# A nanobody against a bacterial DNA-packaging protein

The starting design was a 115-residue nanobody (VHH), set against a largely helical face of a bacterial DNA-packaging protein, possibly a single domain of it. All structures and outcomes here came from comparing computer predictions, and none was measured. Residues are numbered sequentially along each chain, without an antibody scheme.

Target: MTIEELYQAARIRVRKAVSDDLDADVRRVVNTAIADMKRIRIDDSWLSNPSDPLIVETILSYVKANYSIDTNAYPILSGIYDMNITKLKGDSRYFSVAPEPEQEEGGAPDDGMSDHIDSSGGEAGG

Starting design: QVQLVESGGALVQPGGSLRLSCAASGFTLSDYNIRWYRQAPGKEREWVAGMYPALGKTSYEDSVKGRFTISRDDARNTVYLQMNSLKPEDTAVYYCNVLVAGNYWGQGTQVTVSS

Predicted structure:
């Protein structure tokens, strides 16, 4: 998913009425979660456009925990976040370059005039 | 390298005041929700106060409201808990807590209120 879609998913997880100031702050909290994953050495390729379910769930549980001001939800939400961080630390795949994501439509193209085809000169070499 | 260090706990008389400090390193406090908890002997940890920059709010457990105040010094990267009108039931180890690439607690600082 794109980072903008992740910001939207995070904003939906905050139950209070949404305002422009809250939207900007939710983006900061998402970015904080991502920066924190870099601190534990998760490879940047997992984080630039997060699509792995565990990465996404960890970020979203961090957001929900940070906006829990009452005590009933916080122990559950912080526990989920902590468990997900522990799973990430225990899986060596996240310390290496992520596999290429599957293409979702959009063959790569190129350009149109060359039915000559290739890609653009470019493919020259690539 | 995330680290929280609480200090300022002491023995005080009822009605006295203390200021606890939670010094943070390895992250910038102003970007994070910071919570104070306390644990009395034989009891579970209980939430005391929280500072929530995203919401522009501080919040307090009912029994400390009006007596305790949470504040922050961004230049020192430190959170404070000012405790006034202390009562014997405030006796506990006080912890600060943050979520930064994990769930971090300091080692705690002992507050004892007795005559």
């Amino acid at each position: 998913m794109t980072i903008e879609e992740l910001y939207q998913a995070a904003r939906i997880r905050v139950r209070k009425a949404v305002s422009d100031d809250l939207d900007a702050d939710v983006r900061r909290v998402v970015n904080t979660a991502i920066a924190d994953m870099k601190r534990i050495r998760i490879d940047d390729s997992w984080l630039s456009n997060p699509s792995d379910p565990l990465i996404v769930e960890t970020i979203l549980s961090y957001v929900k925990a940070n906006y829990s001001i009452d005590t009933n939800a916080y122990p559950i939400l912080s526990g989920i976040y902590d468990m997900n961080i522990t799973k990430l630390k225990g899986d060596s795949r996240y310390f290496s370059v992520a596999p290429e994501p599957e293409q979702e439509e959009g063959g790569a193209p190129d350009d149109g005039m060359s039915d000559h085809i290739d890609s653009s000169g470019g493919e020259a070499g690539g | 390298q995330v680290q929280l260090v609480e200090s300022g706990g002491a023995l005080v008389q009822p009605g006295g005041s203390l200021r606890l400090s939670c010094a943070a390193s390895g992250f910038t406090l102003s970007d994070y929700n910071i919570r104070w908890y306390r644990q009395a002997p034989g009891k579970e940890r209980e939430w005391v106060a929280g500072m929530y920059p995203a919401l522009g709010k501080t919040s307090y457990e009912d029994s400390v409201k009006g007596r305790f105040t949470i504040s922050r010094d961004d230049a020192r990267n430190t959170v404070y808990l000012q405790m006034n009108s202390l009562k014997p039931e405030d006796t506990a180890v006080y912890y600060c807590n943050v979520l930064v690439a994990g769930n971090y607690w300091g080692q705690g600082t002992q507050v004892t209120v007795s005559s």

The binder's CDR3 lay across target D36, Y62, Y74, S78, Y81 and D82. CDR1 met target T32, the A65–S68 stretch and Y74, while CDR2 rested on D25, Y67 and I69. Framework Y37 and W47 leaned on target Y74 and T71, respectively. Every replacement below was made in the binder's working design, the best so far.

## Round 1: Y32W/N33Q/A101V

Y32 rested on target T32, N33 hydrogen-bonded to target N66, and A101's backbone bonded to target D36 and Y81. The combination was predicted to be unfavorable, and no reliable pose emerged. All three side chains grew, so crowding was a possible cause.

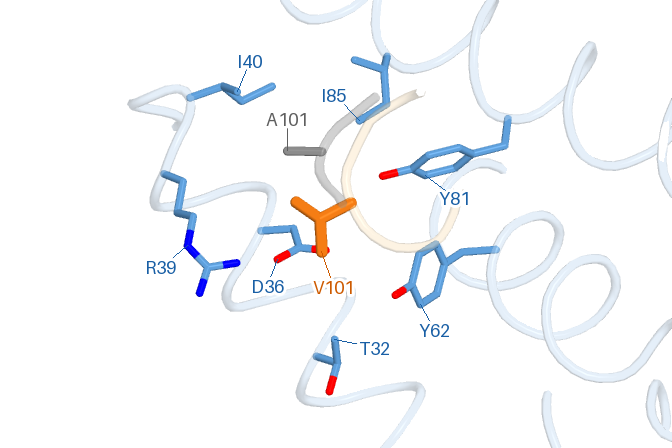
A101V overlaid on the earlier pose near target D36 and Y81, with the old side chain gray, the new one orange and target residues blue. The close-ups each come from a single predicted structure, whose polar contacts are dashed; the text goes by what most predictions agree on, which may be fewer bonds.

## Round 2: N33S/R35I/L99Y

N33 bonded to target N66, R35 to target Y74 and the A65 and S68 backbone, and L99 sat among target Y62, Y74, S78 and Y81. Predicted affinity fell sharply, and the placement was uncertain. Lost hydrogen bonds or tyrosine's bulk could have been responsible.

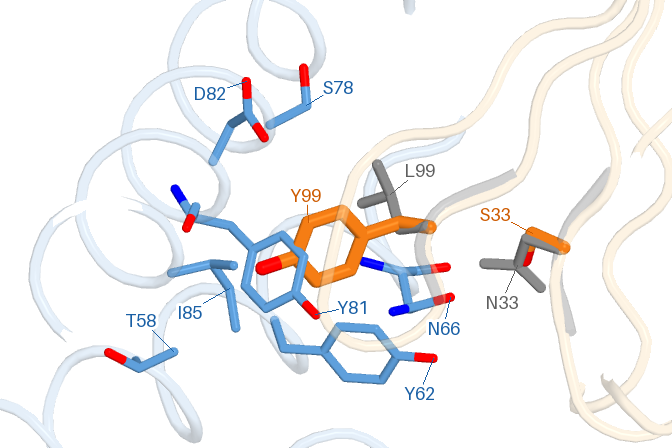
L99Y and N33S overlaid on the earlier pose near target Y62, N66 and Y81.

## Round 3: R35M

Besides its hydrogen bonds, R35 in CDR1 lay against target Y74. Replacing it alone yielded a looser predicted binder with no dependable pose. Methionine is long but lacks arginine's charged, hydrogen-donating tip, which suggested that the tip mattered.

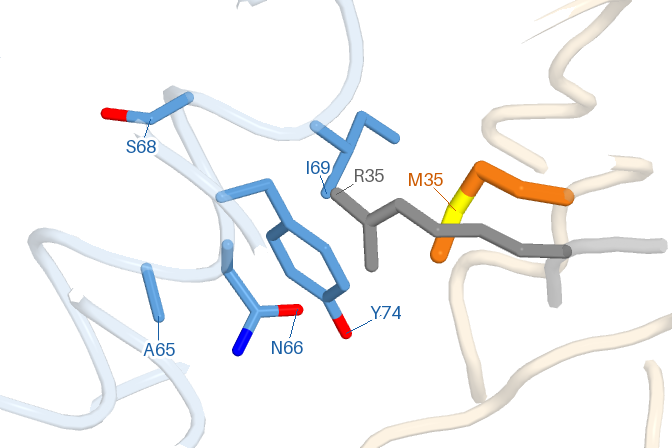
R35M beside target A65, S68 and Y74.

## Round 4: L55R

L55 in CDR2 leaned on target Y67 and I69. The replacement was modelled as favorable and entered the working design. R55 only grazed target D25, though their charges are complementary. Binder G26 gained a backbone bond to target R39, Y32 reached target D36, and R35 met target I69. R35 lost its bond to target A65, and W47 left target T71. The benefit may have come from this broader resettling.

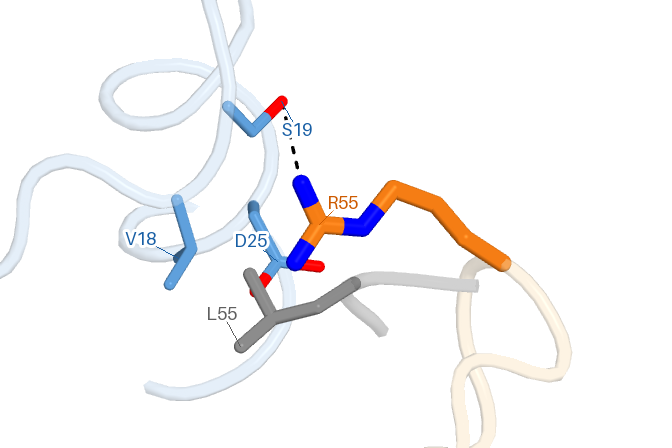
L55R near target V18, S19 and D25, with the old binder overlaid on the new pose.

## Round 5: R35L/G102I/Y104W

R35 now bonded to target N66 and Y74. In CDR3, G102 brushed target Y81, D82 and I85, and Y104 brushed target K89. Expected affinity dropped steeply, with no trustworthy pose. Leucine cannot make arginine's bonds, although the added CDR3 bulk may also have hurt.

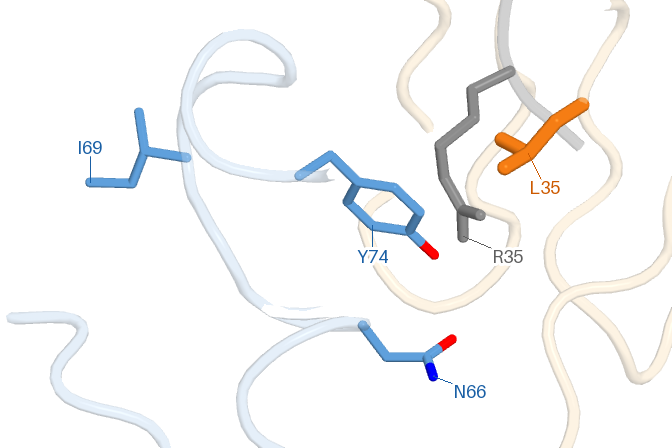
R35L beside target N66, I69 and Y74.

## Round 6: Y32D/A54V/L99H

Y32 touched target T32 and bonded to D36, A54 met target R28, and L99 lay against target Y62, S78 and Y81. The result was a far looser predicted binder that could not be placed reliably. Aspartate might have repelled target D36, and histidine might have been too polar for the tyrosine cluster.

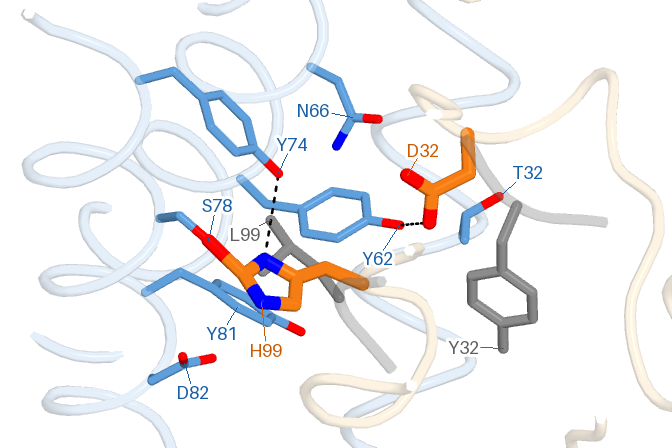
L99H and Y32D near target T32, Y62 and Y81.

## Round 7: R35E/Y52D/N97H

R35 and CDR3's N97 both bonded to target Y74, while Y52 covered target I69. The prediction was strongly unfavorable and the pose unresolved. Both partners of Y74 had changed, and the new acids may have been unwelcome near target D70.

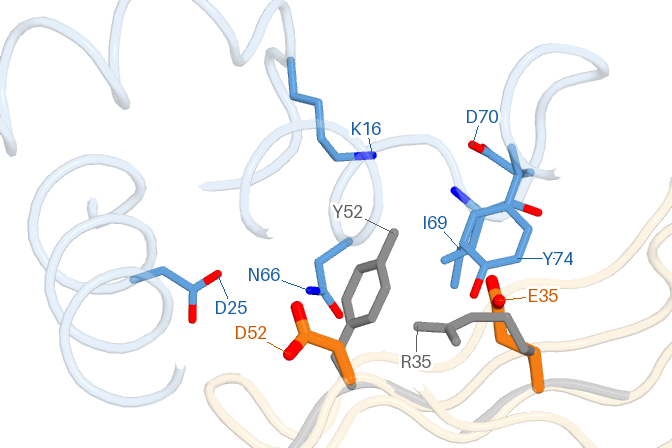
R35E and Y52D overlaid on the earlier pose near target I69, D70 and Y74.

## Round 8: Y52M/V100R/N103H

Y52 rested on target I69, V100 on target R39, and N103 on target D82, with a backbone bond to it. Computed affinity was reduced. M52 shifted to target D25 and Y67, and H103 lay on target S78 and D82. R100 brought positive charge close to target R39, and that repulsion may explain why binder G26 lost its bond to R39 and Y32 lost hold of target D36.

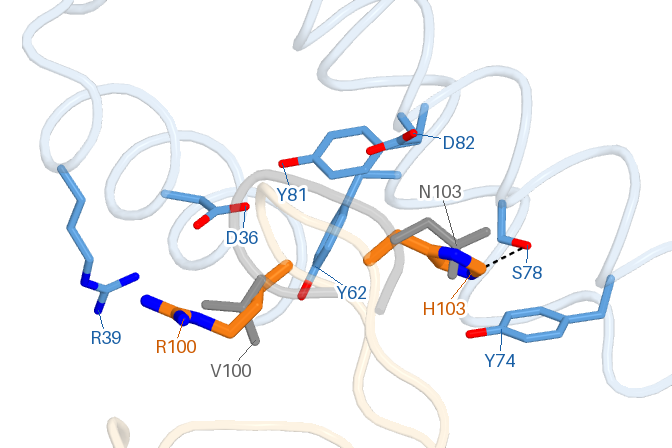
N103H and V100R near target R39, S78 and D82.

## Round 9: R55E/N97M

R55 skimmed target D25, and N97 bonded to target Y74. This pair yielded a much looser predicted binder of uncertain orientation. Glutamate would match D25's negative charge, and methionine lacks asparagine's bonding amide, so either could have contributed.

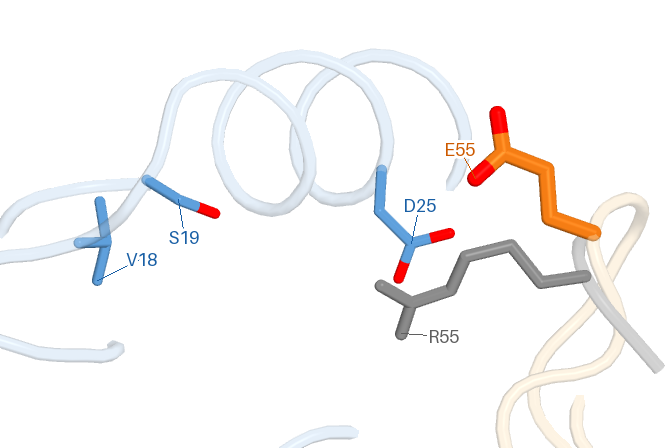
R55E near target V18, S19 and D25.

## Round 10: F27Y/A101G

F27 in CDR1 lightly touched target R39. A101 rested on target D36, and its backbone bonded to D36, Y81 and K89. The pair was computed to be very unfavorable, leaving no credible pose. Glycine may have loosened that backbone, but its effect was not separated from tyrosine's.

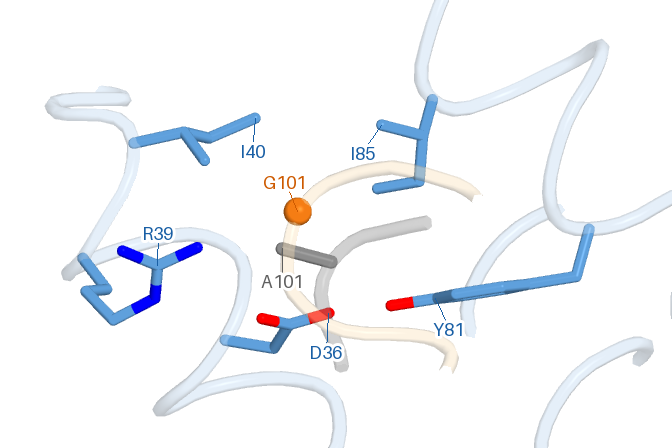
A101G near target D36, I40 and Y81.

## Round 11: N33D/L99V

N33 bonded to target N66, and L99 contacted target Y62, S78 and Y81. Predicted affinity was greatly reduced, and the docking was doubtful. Aspartate's side chain cannot donate a hydrogen bond as asparagine's does, and valine may have been too short to fill the site.

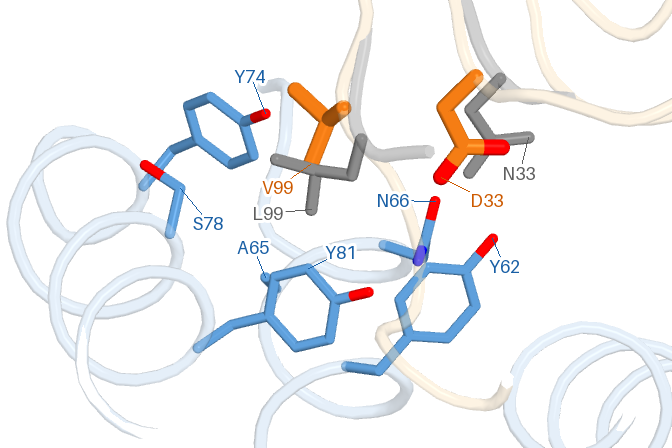
L99V and N33D overlaid on the earlier pose near target Y62, N66 and Y81.

## Round 12: F27D/Y52M

F27 grazed target R39, and Y52 lay on target I69. These replacements gave a far weaker modelled binder without a settled pose. Any attraction between aspartate and R39 apparently failed to offset the loss of both aromatic rings.

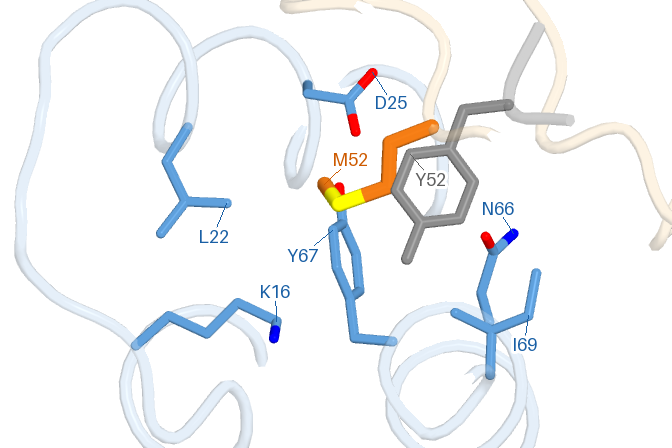
Y52M near target D25, Y67 and I69.

## Round 13: R35N/L99V/G102S

R35 bridged target N66 and Y74, L99 sat by target Y62, S78 and Y81, and G102 skimmed target Y81, D82 and I85. The set was predicted to be highly unfavorable, with no convincing pose. Asparagine and valine may both have lacked the necessary reach.

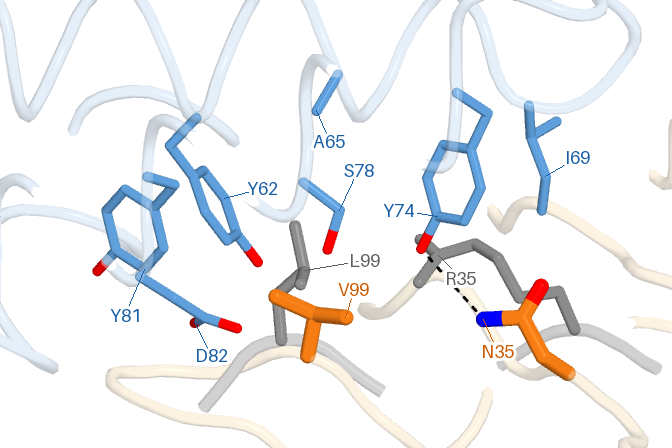
L99V and R35N near target Y62, A65, Y74 and Y81.

## Round 14: L99M

L99 in CDR3 was nestled against target Y62, S78 and Y81. Modelled affinity declined with this replacement. M99 kept those neighbors, added target A65 and Y74, and made a backbone bond to Y62. The wider contacts did not explain the decline.

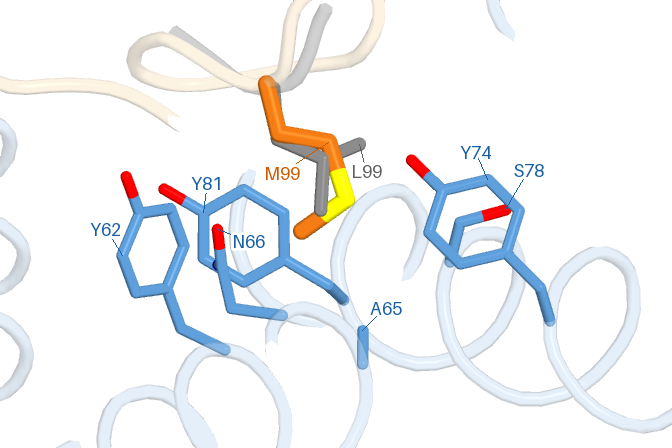
L99M among target Y62, A65, Y74, S78 and Y81.

## Round 15: Y32R/P53Y

Y32 lay on target T32 and bonded to D36, while P53 in CDR2 had no consistent partner. The pair yielded a far tighter predicted binder and was carried forward. R32 formed a salt bridge with target D36 and a hydrogen bond to Y62, despite the like charge of target R39 nearby. Y53 settled against target R28. Binder R35 gained bonds to the target's A65 and N66 backbone, and N97 pressed against target Y74. The charge pairing plausibly helped, but neither replacement was tested alone.

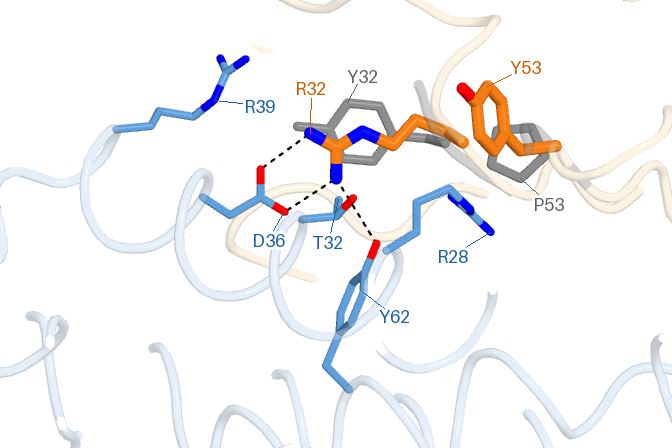
Y32R and P53Y near target R28, D36, R39 and Y62.

## Round 16: F27Y

F27 still made only glancing contact with target R39. Adding a hydroxyl was predicted to be strongly unfavorable. Yet Y27 lay against R39 and bonded to it, and binder L99 gained a backbone bond to target Y62. These contacts offered no explanation for the loss.

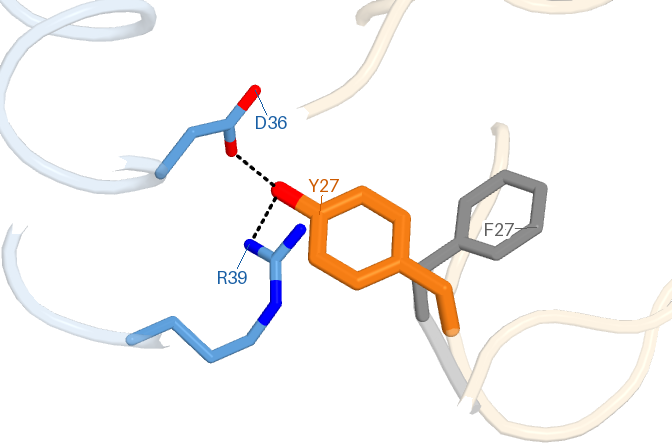
F27Y beside target D36 and R39.

## Round 17: L29V/Y53H/L99M

L29 in CDR1 had no lasting target contact, Y53 rested on target R28, and L99 sat among target Y62, Y74, S78 and Y81. Predicted affinity improved, and all three replacements were kept. V29 stayed clear of the target, H53 only brushed R28, and M99 extended to target A65 and N66. Framework Y37 gained contact with target P75 and a bond to the T71 backbone, while W47's backbone bonded to target N72. Since L99M alone had hurt in round 14, either its value depended on context or the other replacements supplied the gain.

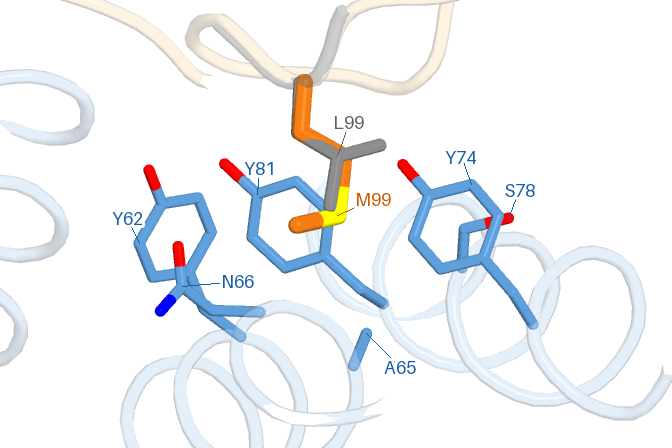
L99M among target Y62, A65, N66, Y74, S78 and Y81.

## The resulting design

The best design carried L29V/Y32R/P53H/L55R/L99M. It had a confidently modelled interface and was predicted to bind far better than the starting design.

Final design: QVQLVESGGALVQPGGSLRLSCAASGFTVSDRNIRWYRQAPGKEREWVAGMYHARGKTSYEDSVKGRFTISRDDARNTVYLQMNSLKPEDTAVYYCNVMVAGNYWGQGTQVTVSS

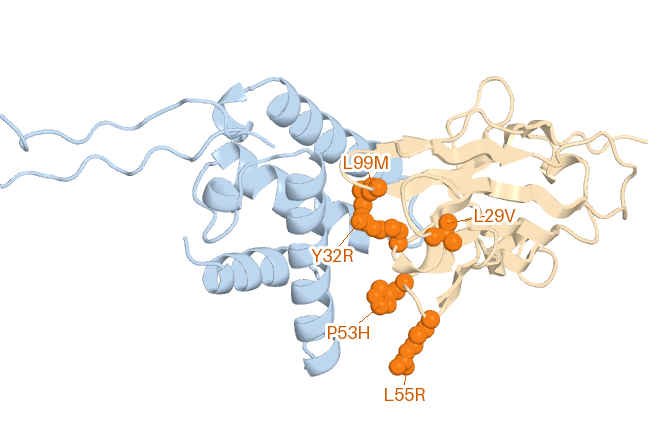
The whole final complex, with the target pale blue, the binder pale orange and side chains that differ from the start as orange spheres.

## What the predictions favor

The predictions favored a polar core of binder N33, R35 and N97, bonded to target A65, N66 and Y74. Every variant that altered it fared worse, though only R35 was tested alone. Position 99 suited leucine or, in the final context, methionine among target Y62, Y74 and Y81. A101 and G102, whose backbones met target Y81, appeared best left unchanged.

Around that core, the favored design placed arginine at 32 against acidic target D36, arginine at 55, and aromatic Y52 and Y37 on target I69 and Y74, respectively. The predictions argued against tyrosine at 27 and, less directly, against positive charge at 100 or acids at 32, 33, 35, 52 and 55. Additional contacts alone did not ensure a better predicted binder.